Point mutations in a minibinder against a Streptomyces nucleic acid-binding protein

Target, a Streptomyces nucleic acid-binding protein or one domain of it: MATTYEFPSDLLAGQEELHQVRAELSALLKRLPWSVEPMDGFSDDTGWRKVERPASPGWTEDEQAEVEKLRRREHELTVFVSTHRFWAEVAAADRVEARSRLKHVHETAAEGE

Starting minibinder, 74 residues: QRPVTKKEKRRVKKAFKKEVREFKQDVKNLKKEFKEIFGMPGEKAQKAFLKRLRDRIIAFLFVVRTFFVAQFLQ

This is the structural model for those sequences.
């Protein structure tokens, strides 16, 4: 890419944290039981596809709070990045590309680790 | 502020089309993740999915607004 952007450090940090929060939230949801509420296991073979689930203990209060904490942080960072004053400093013709570059910055930074 | 040239408008439109494709893919990935994690989603899982989708839409609306400004107001 020929165009480089000098993103403010707080904007870079916000986008990087957003990426991490999204990854953490996805990983947490994947390892938690399939249902938030306690539920018996079941096997449903009467539709056009088979569904089986083991019994679920549900999520603890602490697990529910951690999911909500991460979801709220995801929202806060989404708004912070989207409303940052830096975008007004970028020429109108360049803003879409600049936003795309920021969104993908973790790909470039990960190479440098 | 100087007007956006025709060449620049074409460049902005190309970048915007890329962002539309990525947004569509993000929604697909989120929907797939939701189905893999929950299988048979309950009300709480549906609300969590919708809130995550809302945040993707917020980010995309910024792109739409920026595109509109570059195409029609500059």
């Amino acid at each position: 890419m020929a165009t480089t952007y000098e993103f403010p450090s707080d904007l870079l940090a916000g986008q990087e944290e957003l990426h991490q929060v999204r990854a953490e939230l996805s990983a947490l949801l994947k390892r938690l039981p399939w249902s938030v509420e306690p539920m018996d296991g079941f096997s449903d073979d009467t539709g056009w596809r088979k569904v089986e689930r083991p019994a679920s203990p549900g999520w603890t209060e602490d697990e529910q709070a951690e999911v909500e904490k991460l979801r709220r942080r995801e929202h806060e960072l989404t708004v912070f990045v989207s409303t940052h004053r830096f975008w007004a400093e970028v020429a109108a013709a360049d803003r879409v590309e600049a936003r795309s570059r920021l969104k993908h910055v973790h790909e470039t930074a990960a190479e440098g680790e | 502020q100087r007007p956006v040239t025709k060449k620049e408008k074409r460049r902005v439109k190309k970048a915007f089309k890329k962002e539309v494709r990525e947004f569509k893919q993000d929604v697909k990935n989120l929907k797939k993740e939701f189905k893999e994690i929950f299988g048979m989603p309950g009300e709480k899982a549906q609300k969590a999915f919708l809130k995550r989708l809302r945040d993707r839409i917020i980010a995309f609306l910024f792109v739409v607004r920026t595109f509109f400004v570059a195409q029609f107001l500059q």

The site was largely helical. Helix 1 of the binder ran along the target from Ala93 to His104, and its far end reached target Ser26, Leu29, Lys30 and Trp59. Helix 2 crossed target Arg71, Glu74, His75 and Thr78 and continued to Arg95 and Val96. All structures and outcomes were computed, and none was measured in a laboratory.

Round 1. T66D replaced a threonine in binder helix 2 that rested against target Arg95 and Val96. Versus the starting design, the variant was predicted to be a far stronger binder, and the mutation was carried forward. Asp66 stayed against Arg95 and formed a salt bridge with target Arg99. Nearby, binder Phe62 moved from target Trp87 and Arg99 to Thr83, binder Val63 met Val96, and binder Arg65 came close to the like-charged Arg99. A carboxylate beside two arginines probably explained the gain, although the repacking may have contributed.

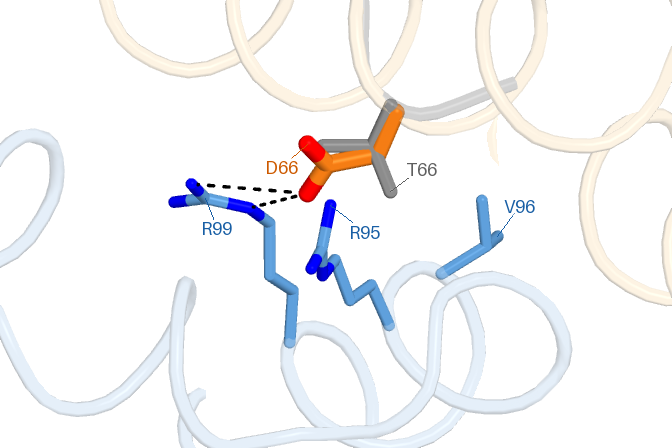
T66D with target Arg95, Val96 and Arg99; close-ups show the old side chain in gray, the new one in orange and target residues in blue. In every panel, a dashed line is a polar contact in that particular model; a bond that most other predictions lack is treated as absent in the text.

Round 2. E22R reversed the charge of a helix 1 glutamate that formed a salt bridge with target Lys103 and a hydrogen bond with His104. In predicted binding, the variant was on par with the best design so far and was not kept. Arg22 hydrogen-bonded to target Ser100 and His104 and lay against the histidine, which may have offset the lost ion pair.

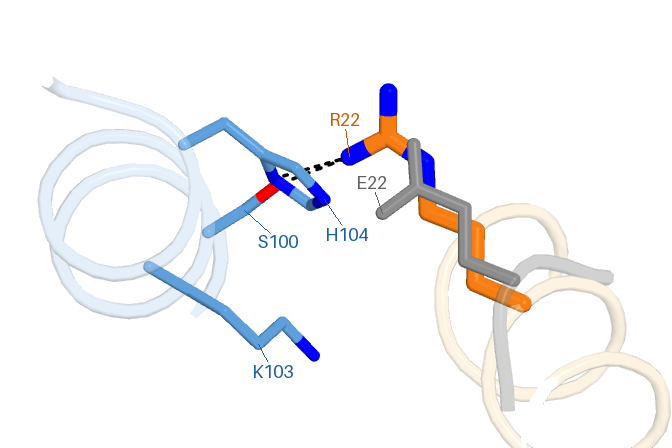
E22R with target Ser100, Lys103 and His104.

Round 3. K35E changed a lysine late in helix 1 that only grazed target Arg53. When it was introduced, modelled binding held steady, and Lys35 was retained. Glu35 found no lasting partner, suggesting that this side chain lay too far from the target for its charge to matter.

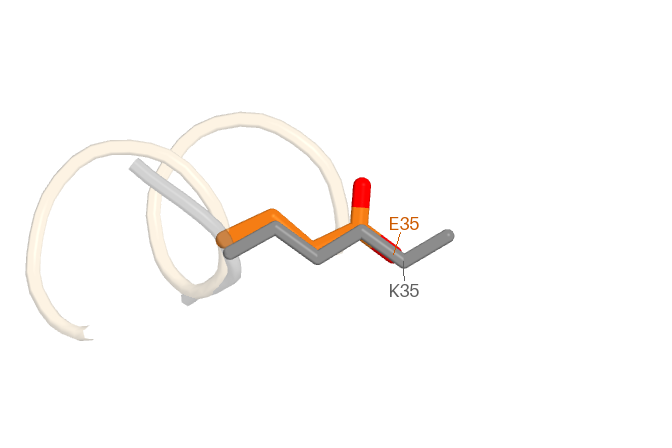
K35E, with no target residue near enough to be drawn.

Round 4. F38V shrank the aromatic residue at the end of helix 1, which leaned on target Trp59. With this mutation, the binder was predicted to hold the target about as firmly, and Phe38 stayed. Val38 made no consistent contact, so the pairing of the two rings apparently contributed little.

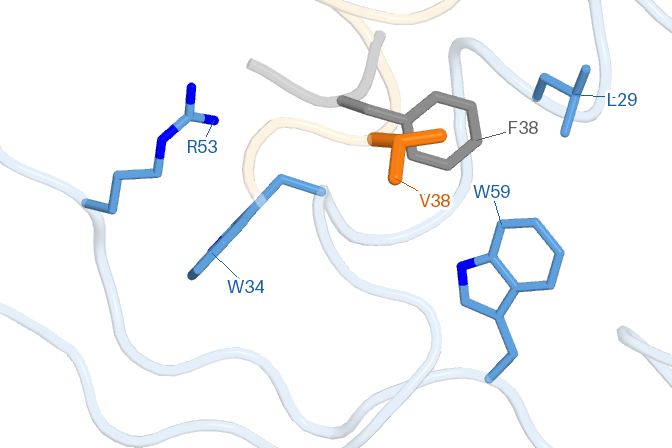
F38V with target Leu29, Trp34, Arg53 and Trp59.

Round 5. A48L enlarged a helix 2 alanine that had no persistent contact with the target. The variant showed a gain in predicted affinity and became the best design so far, carrying both T66D and A48L. Leu48 packed against target Leu29, Val67 and Arg71, while binder Lys44 lost its salt bridge to target Glu37. The longer side chain probably buried nonpolar surface that alanine could not reach.

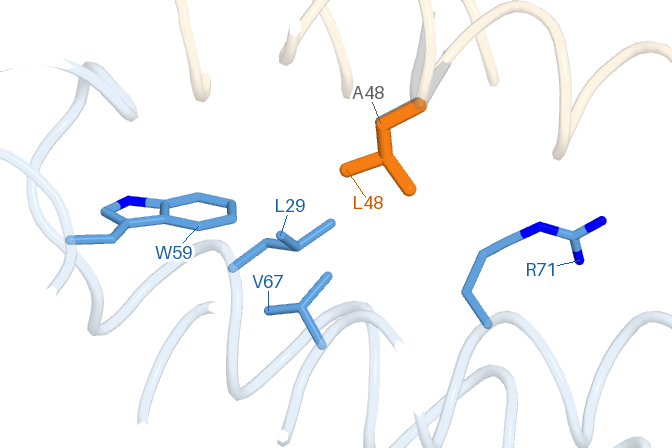
A48L with target Leu29, Trp59, Val67 and Arg71.

Round 6. E19L replaced a helix 1 glutamate that lay against target Ser100, hydrogen-bonded to it and paired with Lys103. Versus the best design so far, the variant was predicted to be the weaker binder and was dropped. Leu19 only brushed target Val96. Binder Val63 lost its contact with Val96, and binder Arg56 traded packing on target Arg22 for a salt bridge with Glu74. The likely cost was that leucine left Ser100 and Lys103 with little in return.

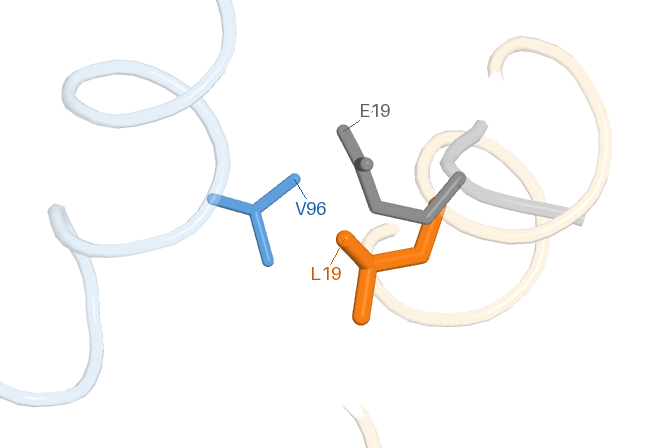
E19L with target Val96, the earlier binder superimposed on the new pose.

Round 7. D55A truncated a helix 2 aspartate that formed a salt bridge with target Arg71, hydrogen-bonded to His75 and touched Thr78, close to the like-charged Glu74. In computed binding, the variant matched the best design so far and was not kept. Ala55 retained only the Thr78 contact. Relief of repulsion from Glu74 may have balanced the loss of the polar bonds.

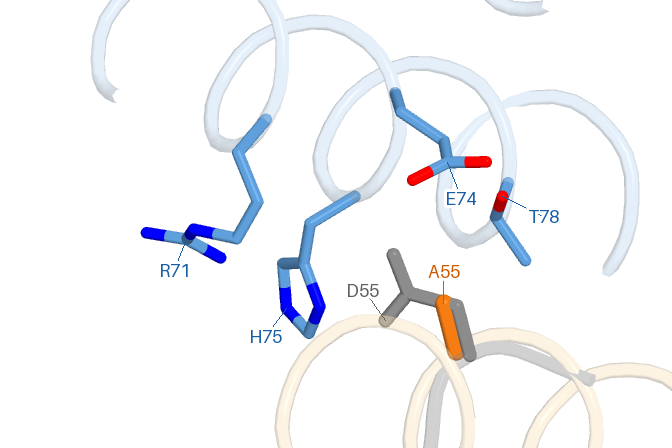
D55A with target Arg71, Glu74, His75 and Thr78.

Round 8. E22L put a nonpolar residue in place of the glutamate bonded to target Lys103 and His104. Its introduction left predicted binding about level, and Glu22 was retained. Leu22 merely skimmed His104. Since nothing replaced the lost bonds, they were probably dispensable, which also offered a simpler reading of round 2.

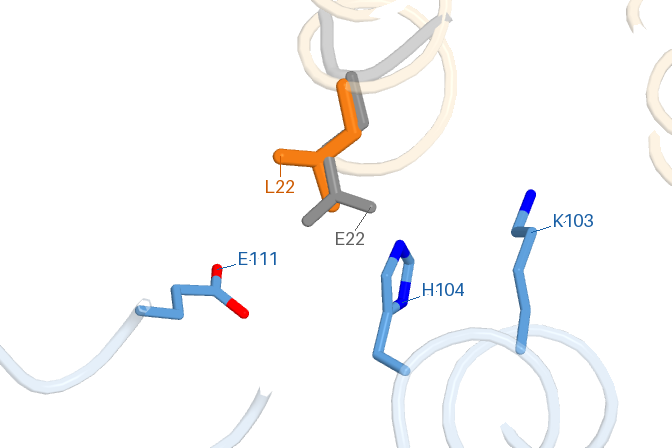
E22L with target Lys103, His104 and Glu111.

Round 9. K51Q neutralized a helix 2 lysine that lay against target Arg71 and hydrogen-bonded to it through the backbone. With K51Q, the binder was expected to grip the target much as before, and the mutation was set aside. Gln51 still packed against Arg71, suggesting that this contact did not depend on charge.

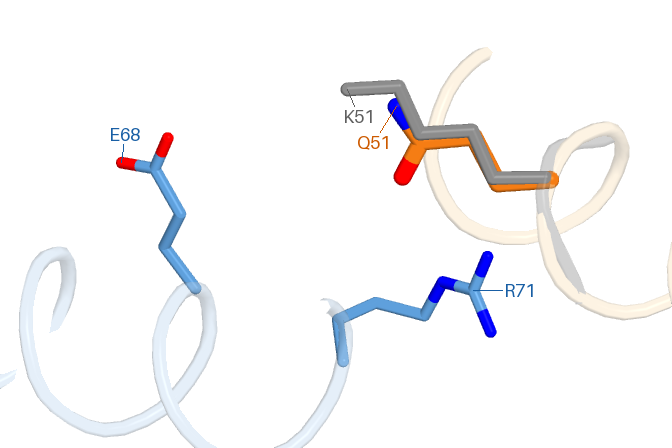
K51Q with target Glu68 and Arg71.

Round 10. F62N exchanged a helix 2 ring resting on target Ser82 and Thr83 for a small amide. Predicted affinity was essentially unchanged, and Phe62 stayed. Asn62 touched Ser82 alone. These small polar target residues probably offered an aromatic ring little advantage.

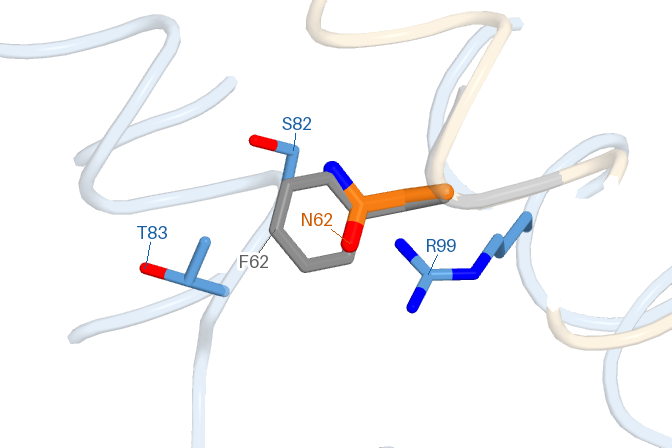
F62N with target Ser82, Thr83 and Arg99.

Round 11. E8R reversed a charge early in helix 1, where the glutamate sat against target Ala93. Versus the best design so far, the variant was modelled as an equally good binder and was not adopted. Arg8 had no stable contact, binder Val4 also left Ala93, and binder Asp66 lost its packing against target Arg99. The contacts at this end of helix 1 appeared to be peripheral.

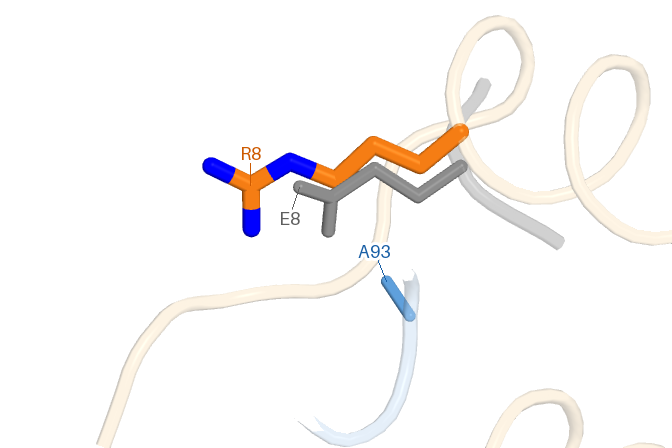
E8R with target Ala93.

Round 12. D66E lengthened the aspartate that touched target Arg95 and formed a salt bridge with Arg99. In terms of predicted binding, the variant was level with the best design so far, so Asp66 remained. Glu66 formed salt bridges with both arginines. The added bridge brought no evident benefit, suggesting that a negative charge mattered more than its exact reach.

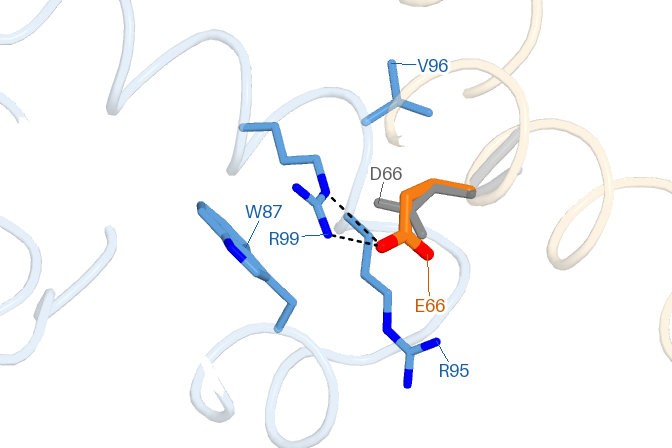
D66E with target Trp87, Arg95, Val96 and Arg99.

Round 13. R52M replaced a helix 2 arginine that packed against target Leu25 and paired with Glu74. When it was introduced, computed binding stayed about the same, and Arg52 was retained. Met52 preserved the Leu25 contact, and binder Arg56 left target Arg22 to pair with Glu74. Binder Phe34 and Ile58 also reached target Leu29 and Thr78, respectively. These adjustments may have compensated for the missing charge.

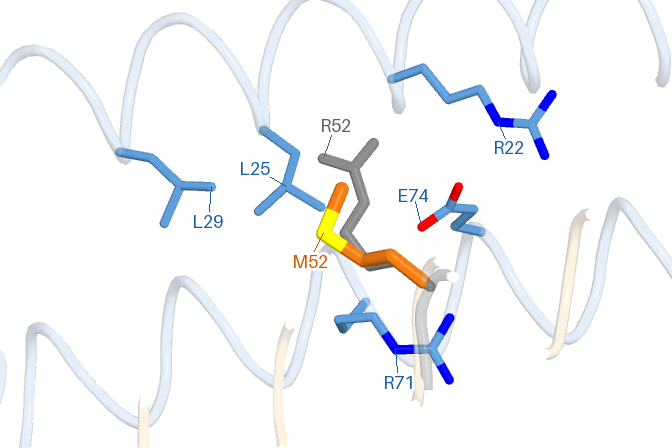
R52M with target Arg22, Leu25, Leu29, Arg71 and Glu74.

Round 14. F62A removed the ring that lay on target Ser82 and Thr83. With F62A, the binder was predicted to hold on about as firmly, and the mutation was not kept. Ala62 made only glancing contact with target Ser82 and Arg99, while binder Ile58 settled against target Thr78. As in round 10, bulk at position 62 seemed unnecessary.

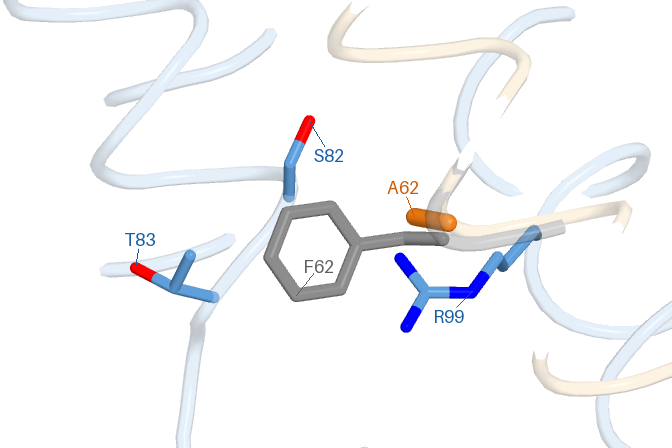
F62A with target Ser82, Thr83 and Arg99.

Round 15. E19Y placed an aromatic residue where the glutamate had bonded to target Ser100 and Lys103. The variant showed parity in predicted affinity, and Glu19 stayed. Tyr19 lay against target Arg99, Ser100 and Lys103, and binder Lys44 regained its salt bridge to target Glu37. Unlike leucine, tyrosine remained on this patch, so its packing plausibly substituted for the glutamate's polar bonds.

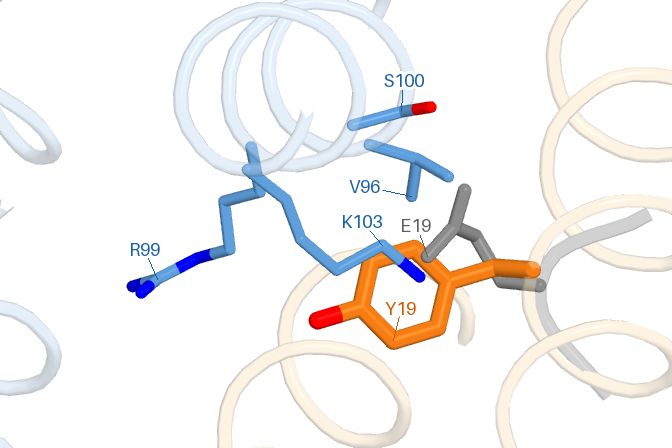
E19Y with target Val96, Arg99, Ser100 and Lys103.

Round 16. D55Y enlarged the aspartate that sat among target Arg71, Glu74, His75 and Thr78. In modelled binding, the variant was comparable to the best design so far and was set aside. Tyr55 packed against the same residues and hydrogen-bonded to Arg71, while binder Lys44 and Arg56 gained salt bridges to target Glu37 and Glu74, respectively. Given that alanine had served equally well, the position appeared broadly tolerant.

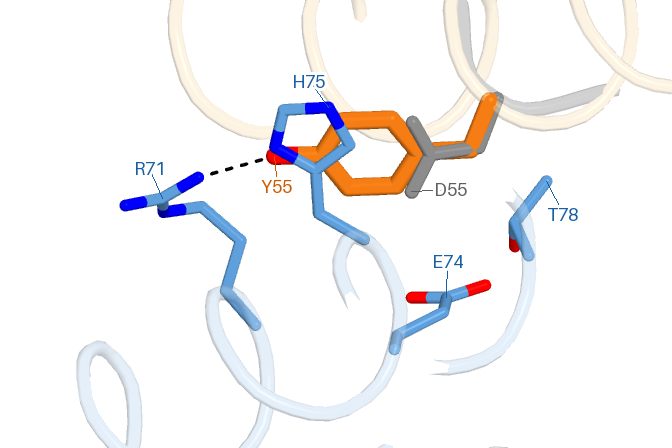
D55Y with target Arg71, Glu74, His75 and Thr78.

Round 17. E36D shortened a helix 1 glutamate whose backbone hydrogen-bonded to target Arg53. After this change, predicted binding was steady, and Glu36 was retained. Asp36 scarcely reached Arg53, so the backbone bond was probably a minor contributor.

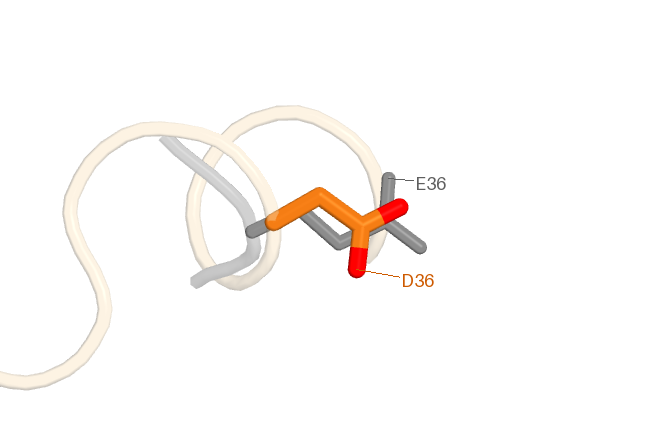
E36D, with no target residue near enough to be drawn.

Round 18. R54Q neutralized a helix 2 arginine close to the like-charged target Arg71. With R54Q, the binder was expected to hold the target about as firmly, and the mutation was not adopted. Gln54 had no regular contact with the target, and any repulsion it relieved was presumably small.

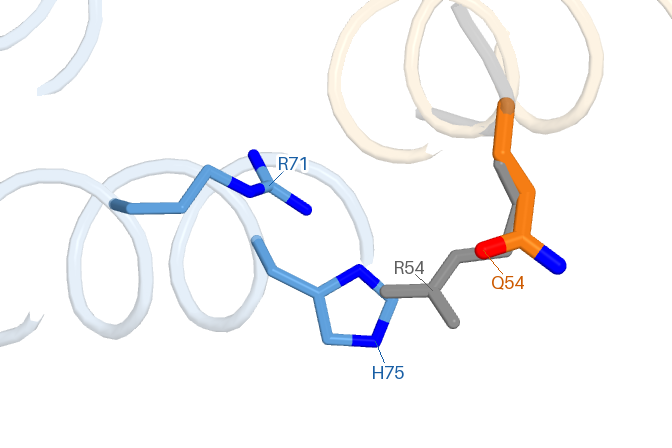
R54Q with target Arg71 and His75.

The best design overall was that of round 5, carrying T66D and A48L. It was predicted to bind far better than the starting design, and its interface was modelled with confidence.

Final sequence: QRPVTKKEKRRVKKAFKKEVREFKQDVKNLKKEFKEIFGMPGEKAQKLFLKRLRDRIIAFLFVVRDFFVAQFLQ

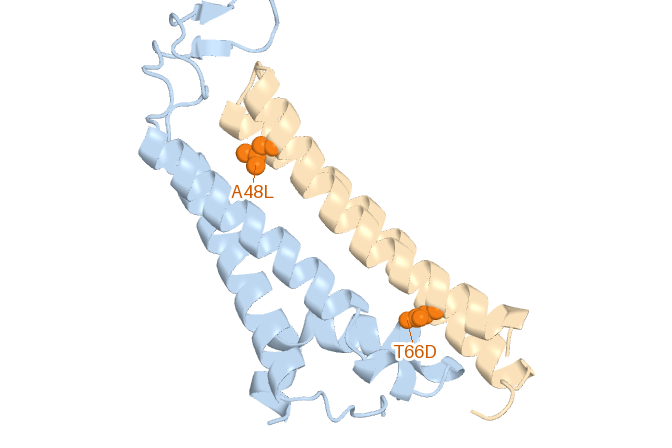
The final complex, with the target in pale blue, the binder in pale orange and the side chains changed by T66D and A48L as orange spheres.

The predictions for this target favored, above all, an acidic side chain at binder position 66, either aspartate or glutamate, facing target Arg95 and Arg99. They also favored a sizeable nonpolar residue such as leucine at position 48, against target Leu29, Val67 and Arg71. At position 19 they favored a side chain that stayed in contact with target Ser100 and Lys103, through the polar bonds of glutamate or the packing of tyrosine. The choices to avoid were threonine at 66, alanine at 48 and leucine at 19. Binder positions 8, 22, 35, 36, 38, 51, 52, 54, 55 and 62 accepted the single mutations tried with little change in predicted binding, although those mutations were never combined.